Biochemist: The target is a transposase from Cyanophyceae: MSEATLSISITELIPMLTAIAERNWEKFKEVEKQFVTKHGVEAWEEFFAFRLKPALDKDSDRWLLIQWCSQGIKSIKTVA

The starting binder is a nanobody, numbered sequentially rather than by an antibody scheme: EVQLVESGGGLVQPGGSLRLSCAASGFTFSYYFMSWVRQAPGKGLEWVATVDLDGSTTVYVDSVKGRFTISRDNAKKSLYLQMNSLRAEDTAVYYCARLGRVSKPEEYRGQGTLVTVSS

Backbone model:
Amino acid sequence: MSEATLSISITELIPMLTAIAERNWEKFKEVEKQFVTKHGVEAWEEFFAFRLKPALDKDSDRWLLIQWCSQGIKSIKTVA
Amino acid sequence: EVQLVESGGGLVQPGGSLRLSCAASGFTFSYYFMSWVRQAPGKGLEWVATVDLDGSTTVYVDSVKGRFTISRDNAKKSLYLQMNSLRAEDTAVYYCARLGRVSKPEEYRGQGTLVTVSS
Repeated sequence: MSEATLSISITELIPMLTAIAERNWEKFKEVEKQFVTKHGVEAWEEFFAFRLKPALDKDSDRWLLIQWCSQGIKSIKTVA
Repeated sequence: EVQLVESGGGLVQPGGSLRLSCAASGFTFSYYFMSWVRQAPGKGLEWVATVDLDGSTTVYVDSVKGRFTISRDNAKKSLYLQMNSLRAEDTAVYYCARLGRVSKPEEYRGQGTLVTVSS
């Protein structure tokens, strides 16, 4: 992607990996929110797919998916 | 604009099988966790299954484990649910869902496809 996107990825990757290694969902949510606020949704989508997900081991992959599903499940069950 | 279009529902006997499909457009499909959710008559939405970005990790609600298989084809921007050993309690409208971002949990789902399991 662009040089600016690559630079952003290096700066933001460490806090997200740290939150995941600690199994700290609240910290992960905070860091994601800050990333989206600073850099936008499109940058987050690319960063998540190409930088964050490939850096995770299998146990961290599964942990993250379970956390994400748990948020989506609550949201989906509250239908308007 | 985000679009999700479900298909493959129908009437089936108990013990039968169906395969649901969801065609996605308007977003980069391979960047998102994708889910199936369902709504039985007179009930709220129930999460059924979720698959990660490349399809390698899946999770299911306990009631469908061993019977349902979620999968995706990123080249075709499509999500699937293979449903085997269907039971009356599986009767529902099934929705394809793109889960929202953690920081902005807006979610998108299609119109749904009706699955009726009845003798």

Where does it sit?

Structural biologist: On a mostly helical surface, where the target's hydrophobic Phe48, Leu65 and Trp68 lie among charged residues such as Glu32 and Lys53, beside a strand from Ser75 to Thr78. All structures and outcomes here are computed, not measured.

Biochemist: The binder's Ser103, in CDR3, rests against target Glu32. Verdict on Ser103 to Gly?

Structural biologist: Neutral, by prediction. Glycine makes no lasting contact, so the serine side chain seems dispensable. The start remains our working design.

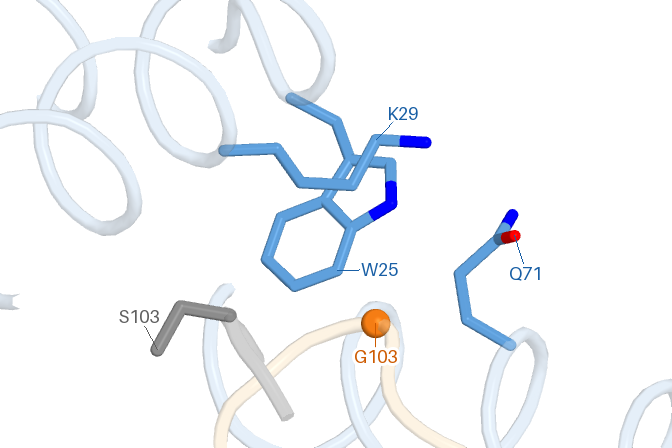
Ser103 to Gly near target Trp25, Lys29 and Gln71, with the old binder overlaid on the new pose, the old residue gray, the new orange and the target blue. In every panel, a dashed line is a polar contact in that particular model; only those that persist from model to model count as bonds in the text.

Biochemist: Val102 in CDR3 touches target Trp25, Lys29 and Glu32, and its backbone hydrogen-bonds to Glu32. Does Val102 to Lys reduce affinity?

Structural biologist: No, predicted affinity stays as it is. Lysine keeps the backbone bond and lies against target Trp25, Lys29 and Gln71, perhaps an even trade of contacts.

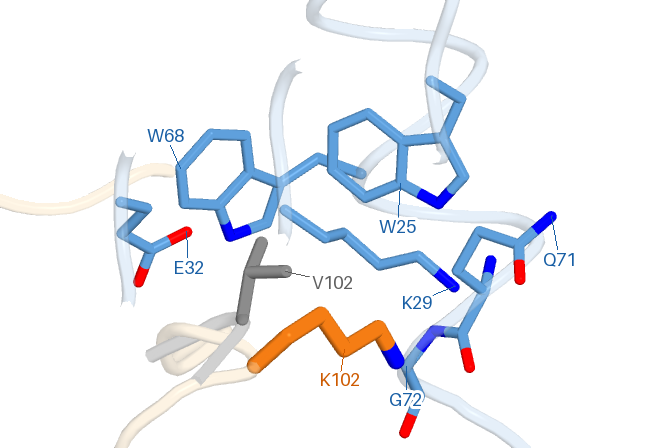
Val102 to Lys, with target Trp25, Lys29, Glu32 and Gln71.

Biochemist: Tyr31 in CDR1 covers target Glu45, Glu46, Ala49 and Phe50, while Ser103 meets target Glu32. Say whether Tyr31 to Pro with Ser103 to Asp raises binding.

Structural biologist: It doesn't; modelled binding is flat. Proline retains only target Glu45, and aspartate touches target Lys33 while sitting near Glu32's like charge. The binder's Arg101 gains target Val36, which may offset some losses.

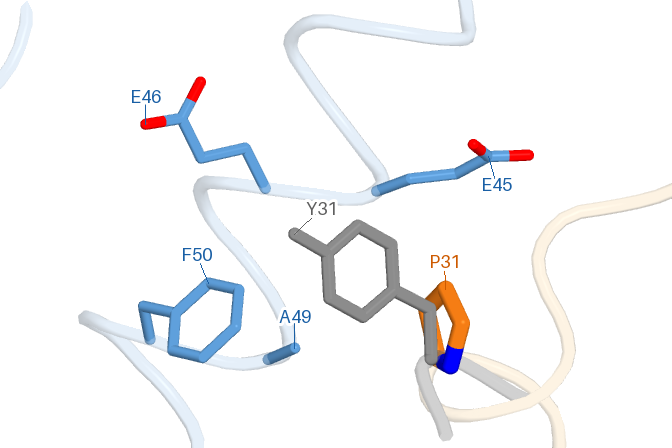
Tyr31 to Pro, with target Glu45, Glu46, Ala49 and Phe50.

Biochemist: Glu107 in CDR3 touches target Ser75. Can a mutant pairing Glu107 to Gln with Val102 to Asp, over by target Trp25, Lys29 and Glu32, out-bind the working design?

Structural biologist: No, it is predicted to tie. Glutamine hydrogen-bonds to the target backbone at Gly72 and Ser75. Aspartate bonds to target Gln71 but leaves Trp25 and sits near the negative Glu32, so gains and costs may cancel.

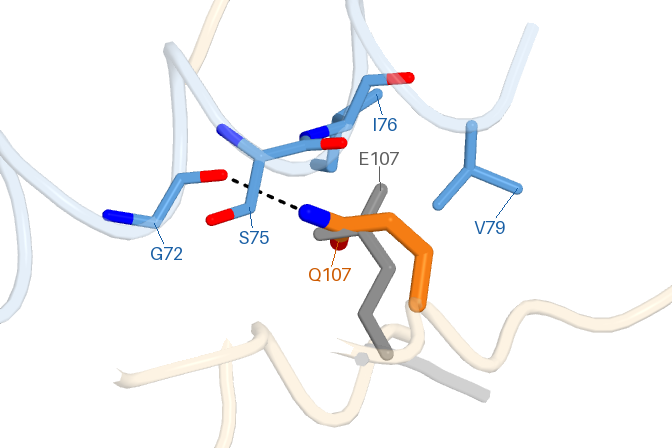
Glu107 to Gln, with target Gly72, Ser75 and Ile76.

Biochemist: Tyr32 in CDR1 hydrogen-bonds to target Glu45. Is Tyr32 to Phe an improvement?

Structural biologist: No, it's computed to be on par. Without the hydroxyl, the ring only grazes Glu45, suggesting that the bond is worth little.

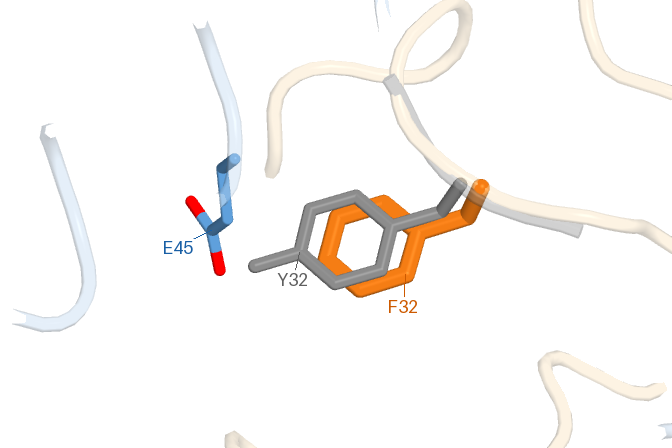
Tyr32 to Phe, with target Glu45.

Biochemist: The working design still has Val102 against target Trp25, Lys29 and Glu32. Verdict on Val102 to Ala?

Structural biologist: Beneficial, by a large predicted margin, and this becomes the working design. Alanine keeps the backbone bond and nestles among target Trp25, Phe28 and Trp68, while the binder's Arg101 gains a salt bridge to target Glu32. A lone methyl probably fits an aromatic recess that valine, lysine and aspartate cannot enter as well.

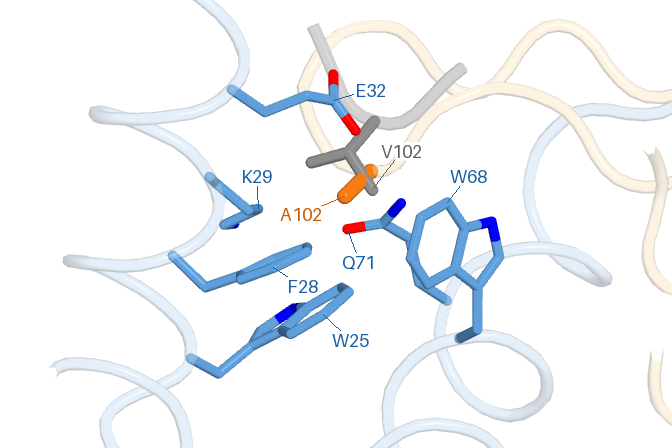
Val102 to Ala, with target Trp25, Phe28, Glu32 and Trp68.

Biochemist: Phe33 in CDR1 contacts target Phe48, Leu65 and Trp68. Asp52 in CDR2 forms a salt bridge with target Lys53, near Asp61. Do Phe33 to Val and Asp52 to Arg together reduce affinity?

Structural biologist: Yes, predicted affinity falls sharply. No reliable placement of the binder emerges, so the new contacts are unknown. Losing the ring or reversing the charge beside target Lys53 could each be responsible.

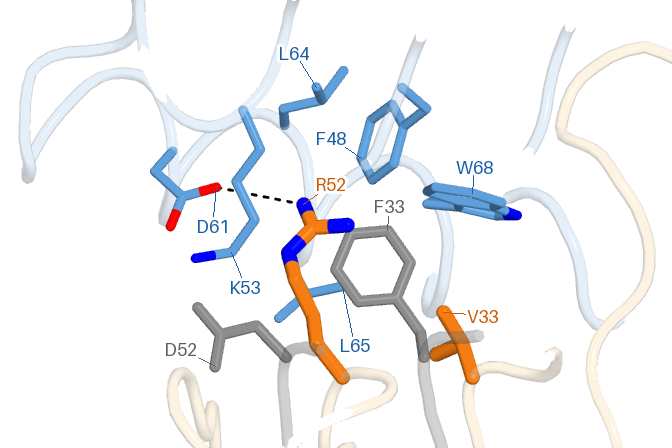
Phe33 to Val and Asp52 to Arg, with target Phe48, Lys53, Asp61, Leu65 and Trp68.

Biochemist: Tyr31 lies across target Glu45, Glu46, Ala49 and Phe50. Say whether Tyr31 to Lys raises binding.

Structural biologist: It doesn't; it lowers expected binding. Lysine forms a salt bridge with target Glu46 but gives up Ala49 and Phe50. The earlier proline double mutant loses those too and ties, so lost packing alone doesn't explain the drop.

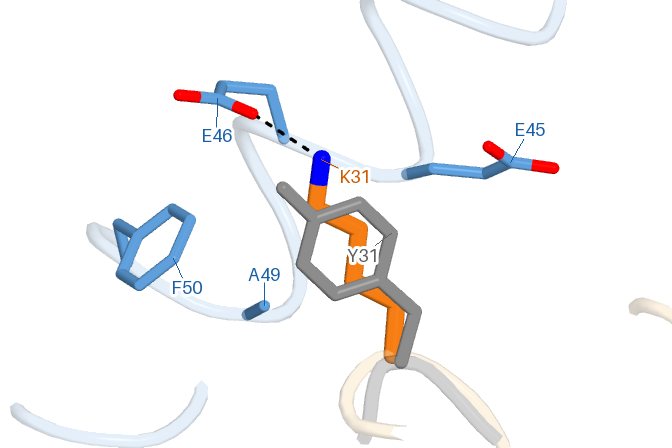
Tyr31 to Lys, with target Glu45, Glu46, Ala49 and Phe50.

Biochemist: Val59 in CDR2 touches target Leu65. Can the Val59 to Tyr mutant out-bind the working design?

Structural biologist: No, it ties in the predictions. The ring also reaches target Ile66 and Cys69, but wider coverage here apparently adds little.

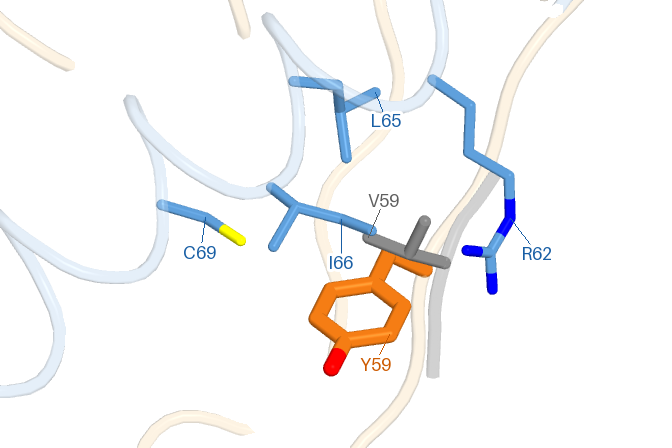
Val59 to Tyr, with target Leu65, Ile66 and Cys69.

Biochemist: Tyr32 bonds to target Glu45, and Phe33 sits against target Phe48, Leu65 and Trp68. Is Tyr32 to Phe with Phe33 to Tyr an improvement?

Structural biologist: Yes, a predicted improvement, and both replacements carry forward. Phe32 touches Glu45 without the hydrogen bond, and Tyr33 keeps the same partners. Since Tyr32 to Phe alone is neutral in the starting design, Tyr33 is the likelier contributor, though the contacts don't show why.

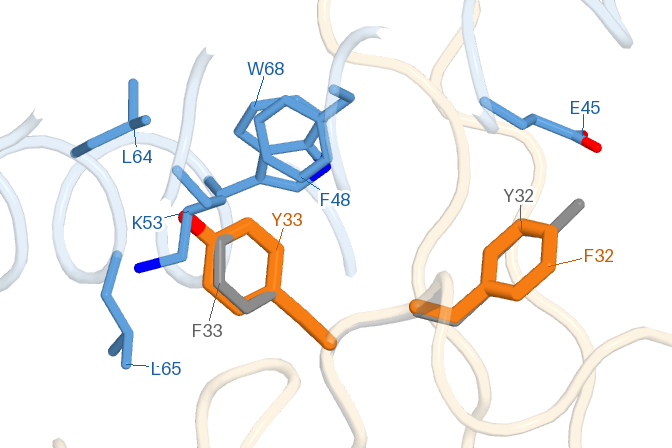
Tyr32 to Phe and Phe33 to Tyr, with target Glu45, Phe48, Leu65 and Trp68.

Biochemist: Asp52 pairs with target Lys53 but lies near the like charge of target Asp61. Verdict on Asp52 to Ile?

Structural biologist: Detrimental, and heavily so in the model. Isoleucine touches target Leu65, and the binder's Asp54 takes over the bridge to Lys53. That substitute seems inadequate, suggesting that the charge's exact placement matters.

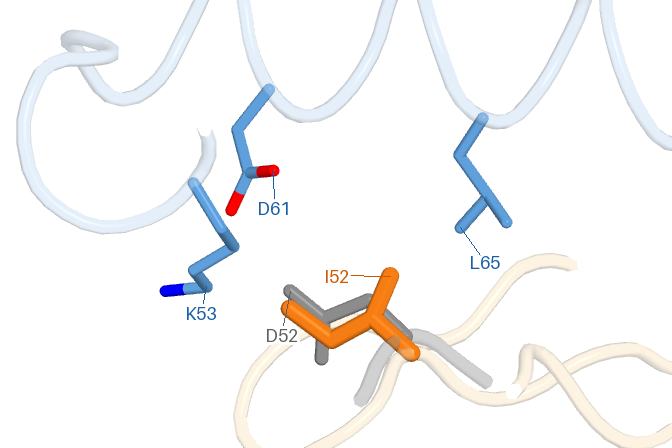
Asp52 to Ile, with target Lys53, Asp61 and Leu65.

Biochemist: Thr57 in CDR2 leans on target Arg62 and Leu65. Does Thr57 to Ile reduce affinity?

Structural biologist: No, computed affinity is about the same. Isoleucine keeps both partners and adds target Asp61, so the threonine hydroxyl appears unnecessary.

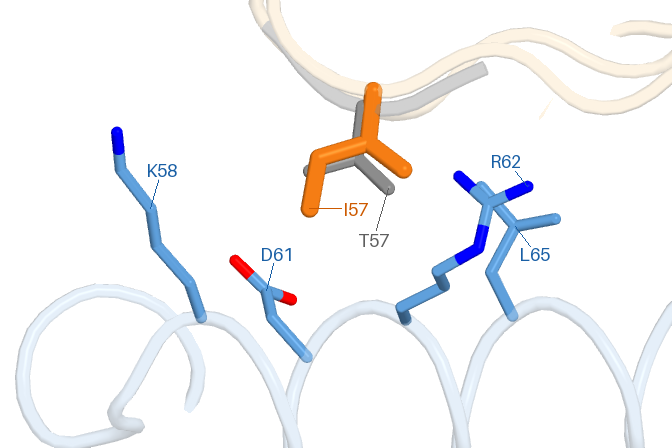
Thr57 to Ile, with target Asp61, Arg62 and Leu65.

Biochemist: Glu107 now touches target Gly72 and Ile76, and pairs backbone to backbone with Ser75 and Lys77. Say whether Glu107 to Ser raises binding.

Structural biologist: It does, by prediction, and serine joins the working design. It preserves the strand pairing and the Ile76 contact, and hydrogen-bonds to the backbone of target Gly72. Glutamine also makes that bond in the earlier tied double mutant, so serine's shortness may matter too.

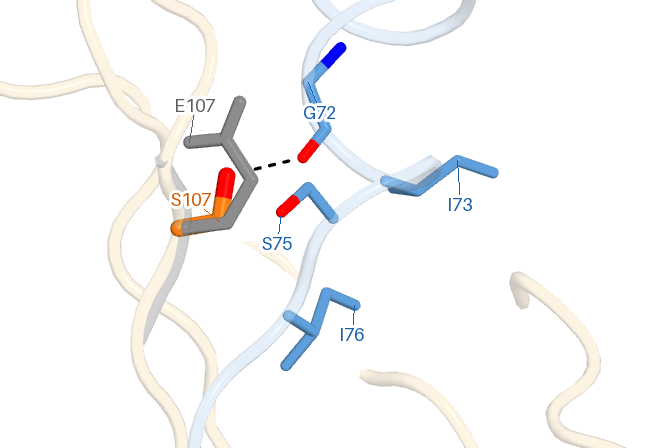
Glu107 to Ser, with target Gly72, Ser75 and Ile76.

Biochemist: The backbone of Gly100 in CDR3 hydrogen-bonds to target Trp68. Can the Gly100 to Ala mutant out-bind the working design?

Structural biologist: No, it is predicted to fall far short. The bond survives, but the binder's Arg101 leaves target Glu32 and Val36 for Phe48 and Trp68, losing its salt bridge. The loop probably needs glycine's flexibility or tiny size to position that arginine.

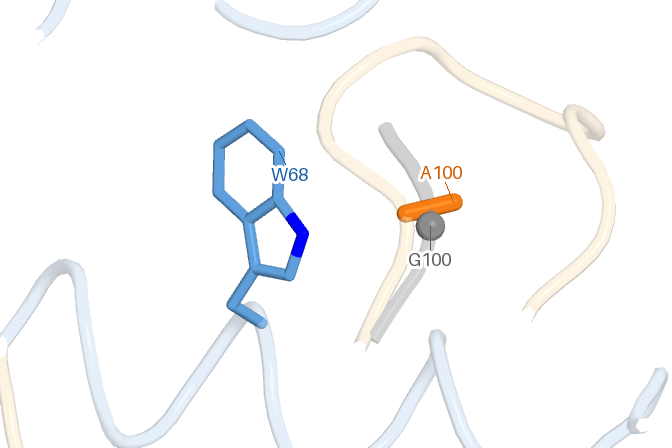
Gly100 to Ala, with target Trp68.

Biochemist: Tyr33 rests on target Phe48, Leu65 and Trp68. Is Tyr33 to Ile an improvement?

Structural biologist: No, it's a large predicted step backward. Isoleucine touches the same residues, although the binder's Leu53 loses target Lys53. A branched side chain presumably cannot fill this patch as a flat ring does.

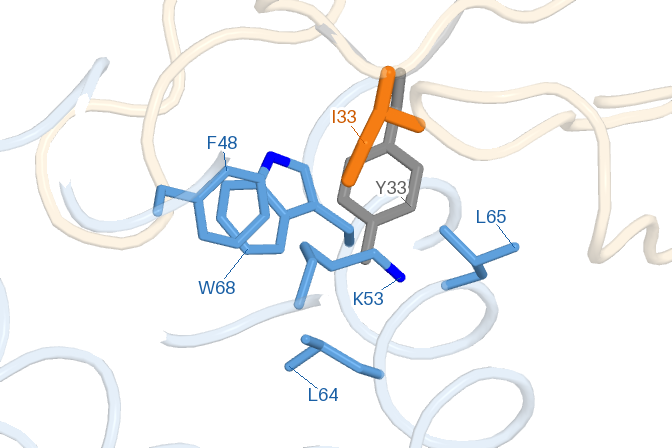
Tyr33 to Ile, with target Phe48, Lys53, Leu65 and Trp68.

Biochemist: And the verdict on Tyr33 to Asn, at that same hydrophobic patch?

Structural biologist: Strongly detrimental, as modelled. Asparagine keeps only target Leu65, and the binder's Ala102 loses target Trp68. A small polar residue likely leaves the patch poorly covered.

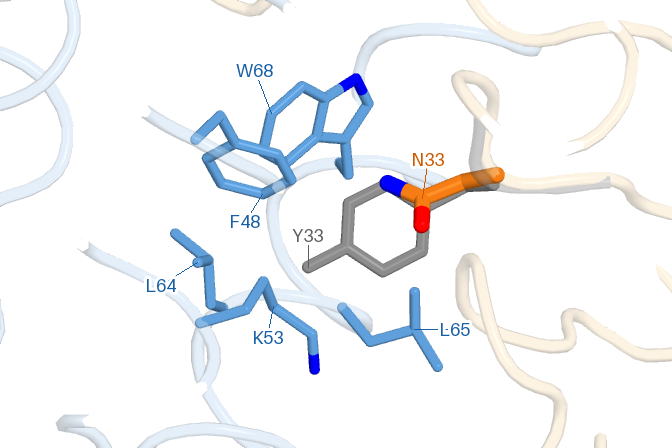
Tyr33 to Asn, with target Phe48, Leu65 and Trp68.

Biochemist: Which design is best overall?

Structural biologist: The one carrying Tyr32 to Phe, Phe33 to Tyr, Val102 to Ala and Glu107 to Ser. It has a confidently modelled interface and is predicted to bind far better than the start: EVQLVESGGGLVQPGGSLRLSCAASGFTFSYFYMSWVRQAPGKGLEWVATVDLDGSTTVYVDSVKGRFTISRDNAKKSLYLQMNSLRAEDTAVYYCARLGRASKPESYRGQGTLVTVSS

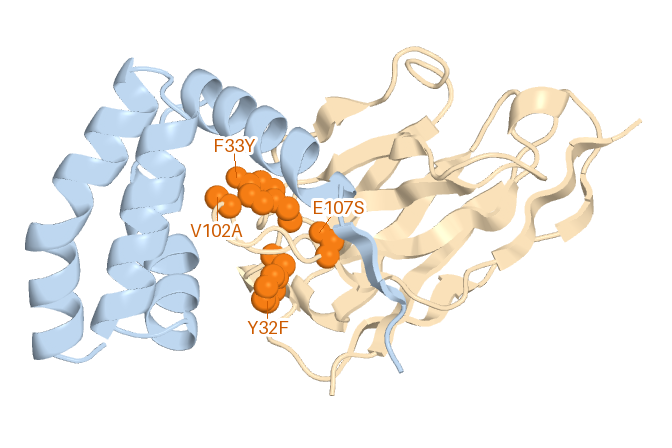
The final complex, with the target pale blue, the binder pale orange and the changed side chains as orange spheres.

Biochemist: So what does this target want from a binder?

Structural biologist: The predictions favor an aromatic ring at binder position 33, probably tyrosine, against target Phe48, Leu65 and Trp68, and aspartate at 52 facing target Lys53. In CDR3 they favor small residues: glycine at 100, alanine at 102 among the target's aromatic rings, and serine at 107 alongside its strand, with the binder's Arg101 free to reach target Glu32.

They argue against isoleucine or asparagine at 33, giving up the acid at 52, adding even a methyl at 100, and lysine at 31. Extra contacts from larger residues at 57 and 59 bring no predicted gain.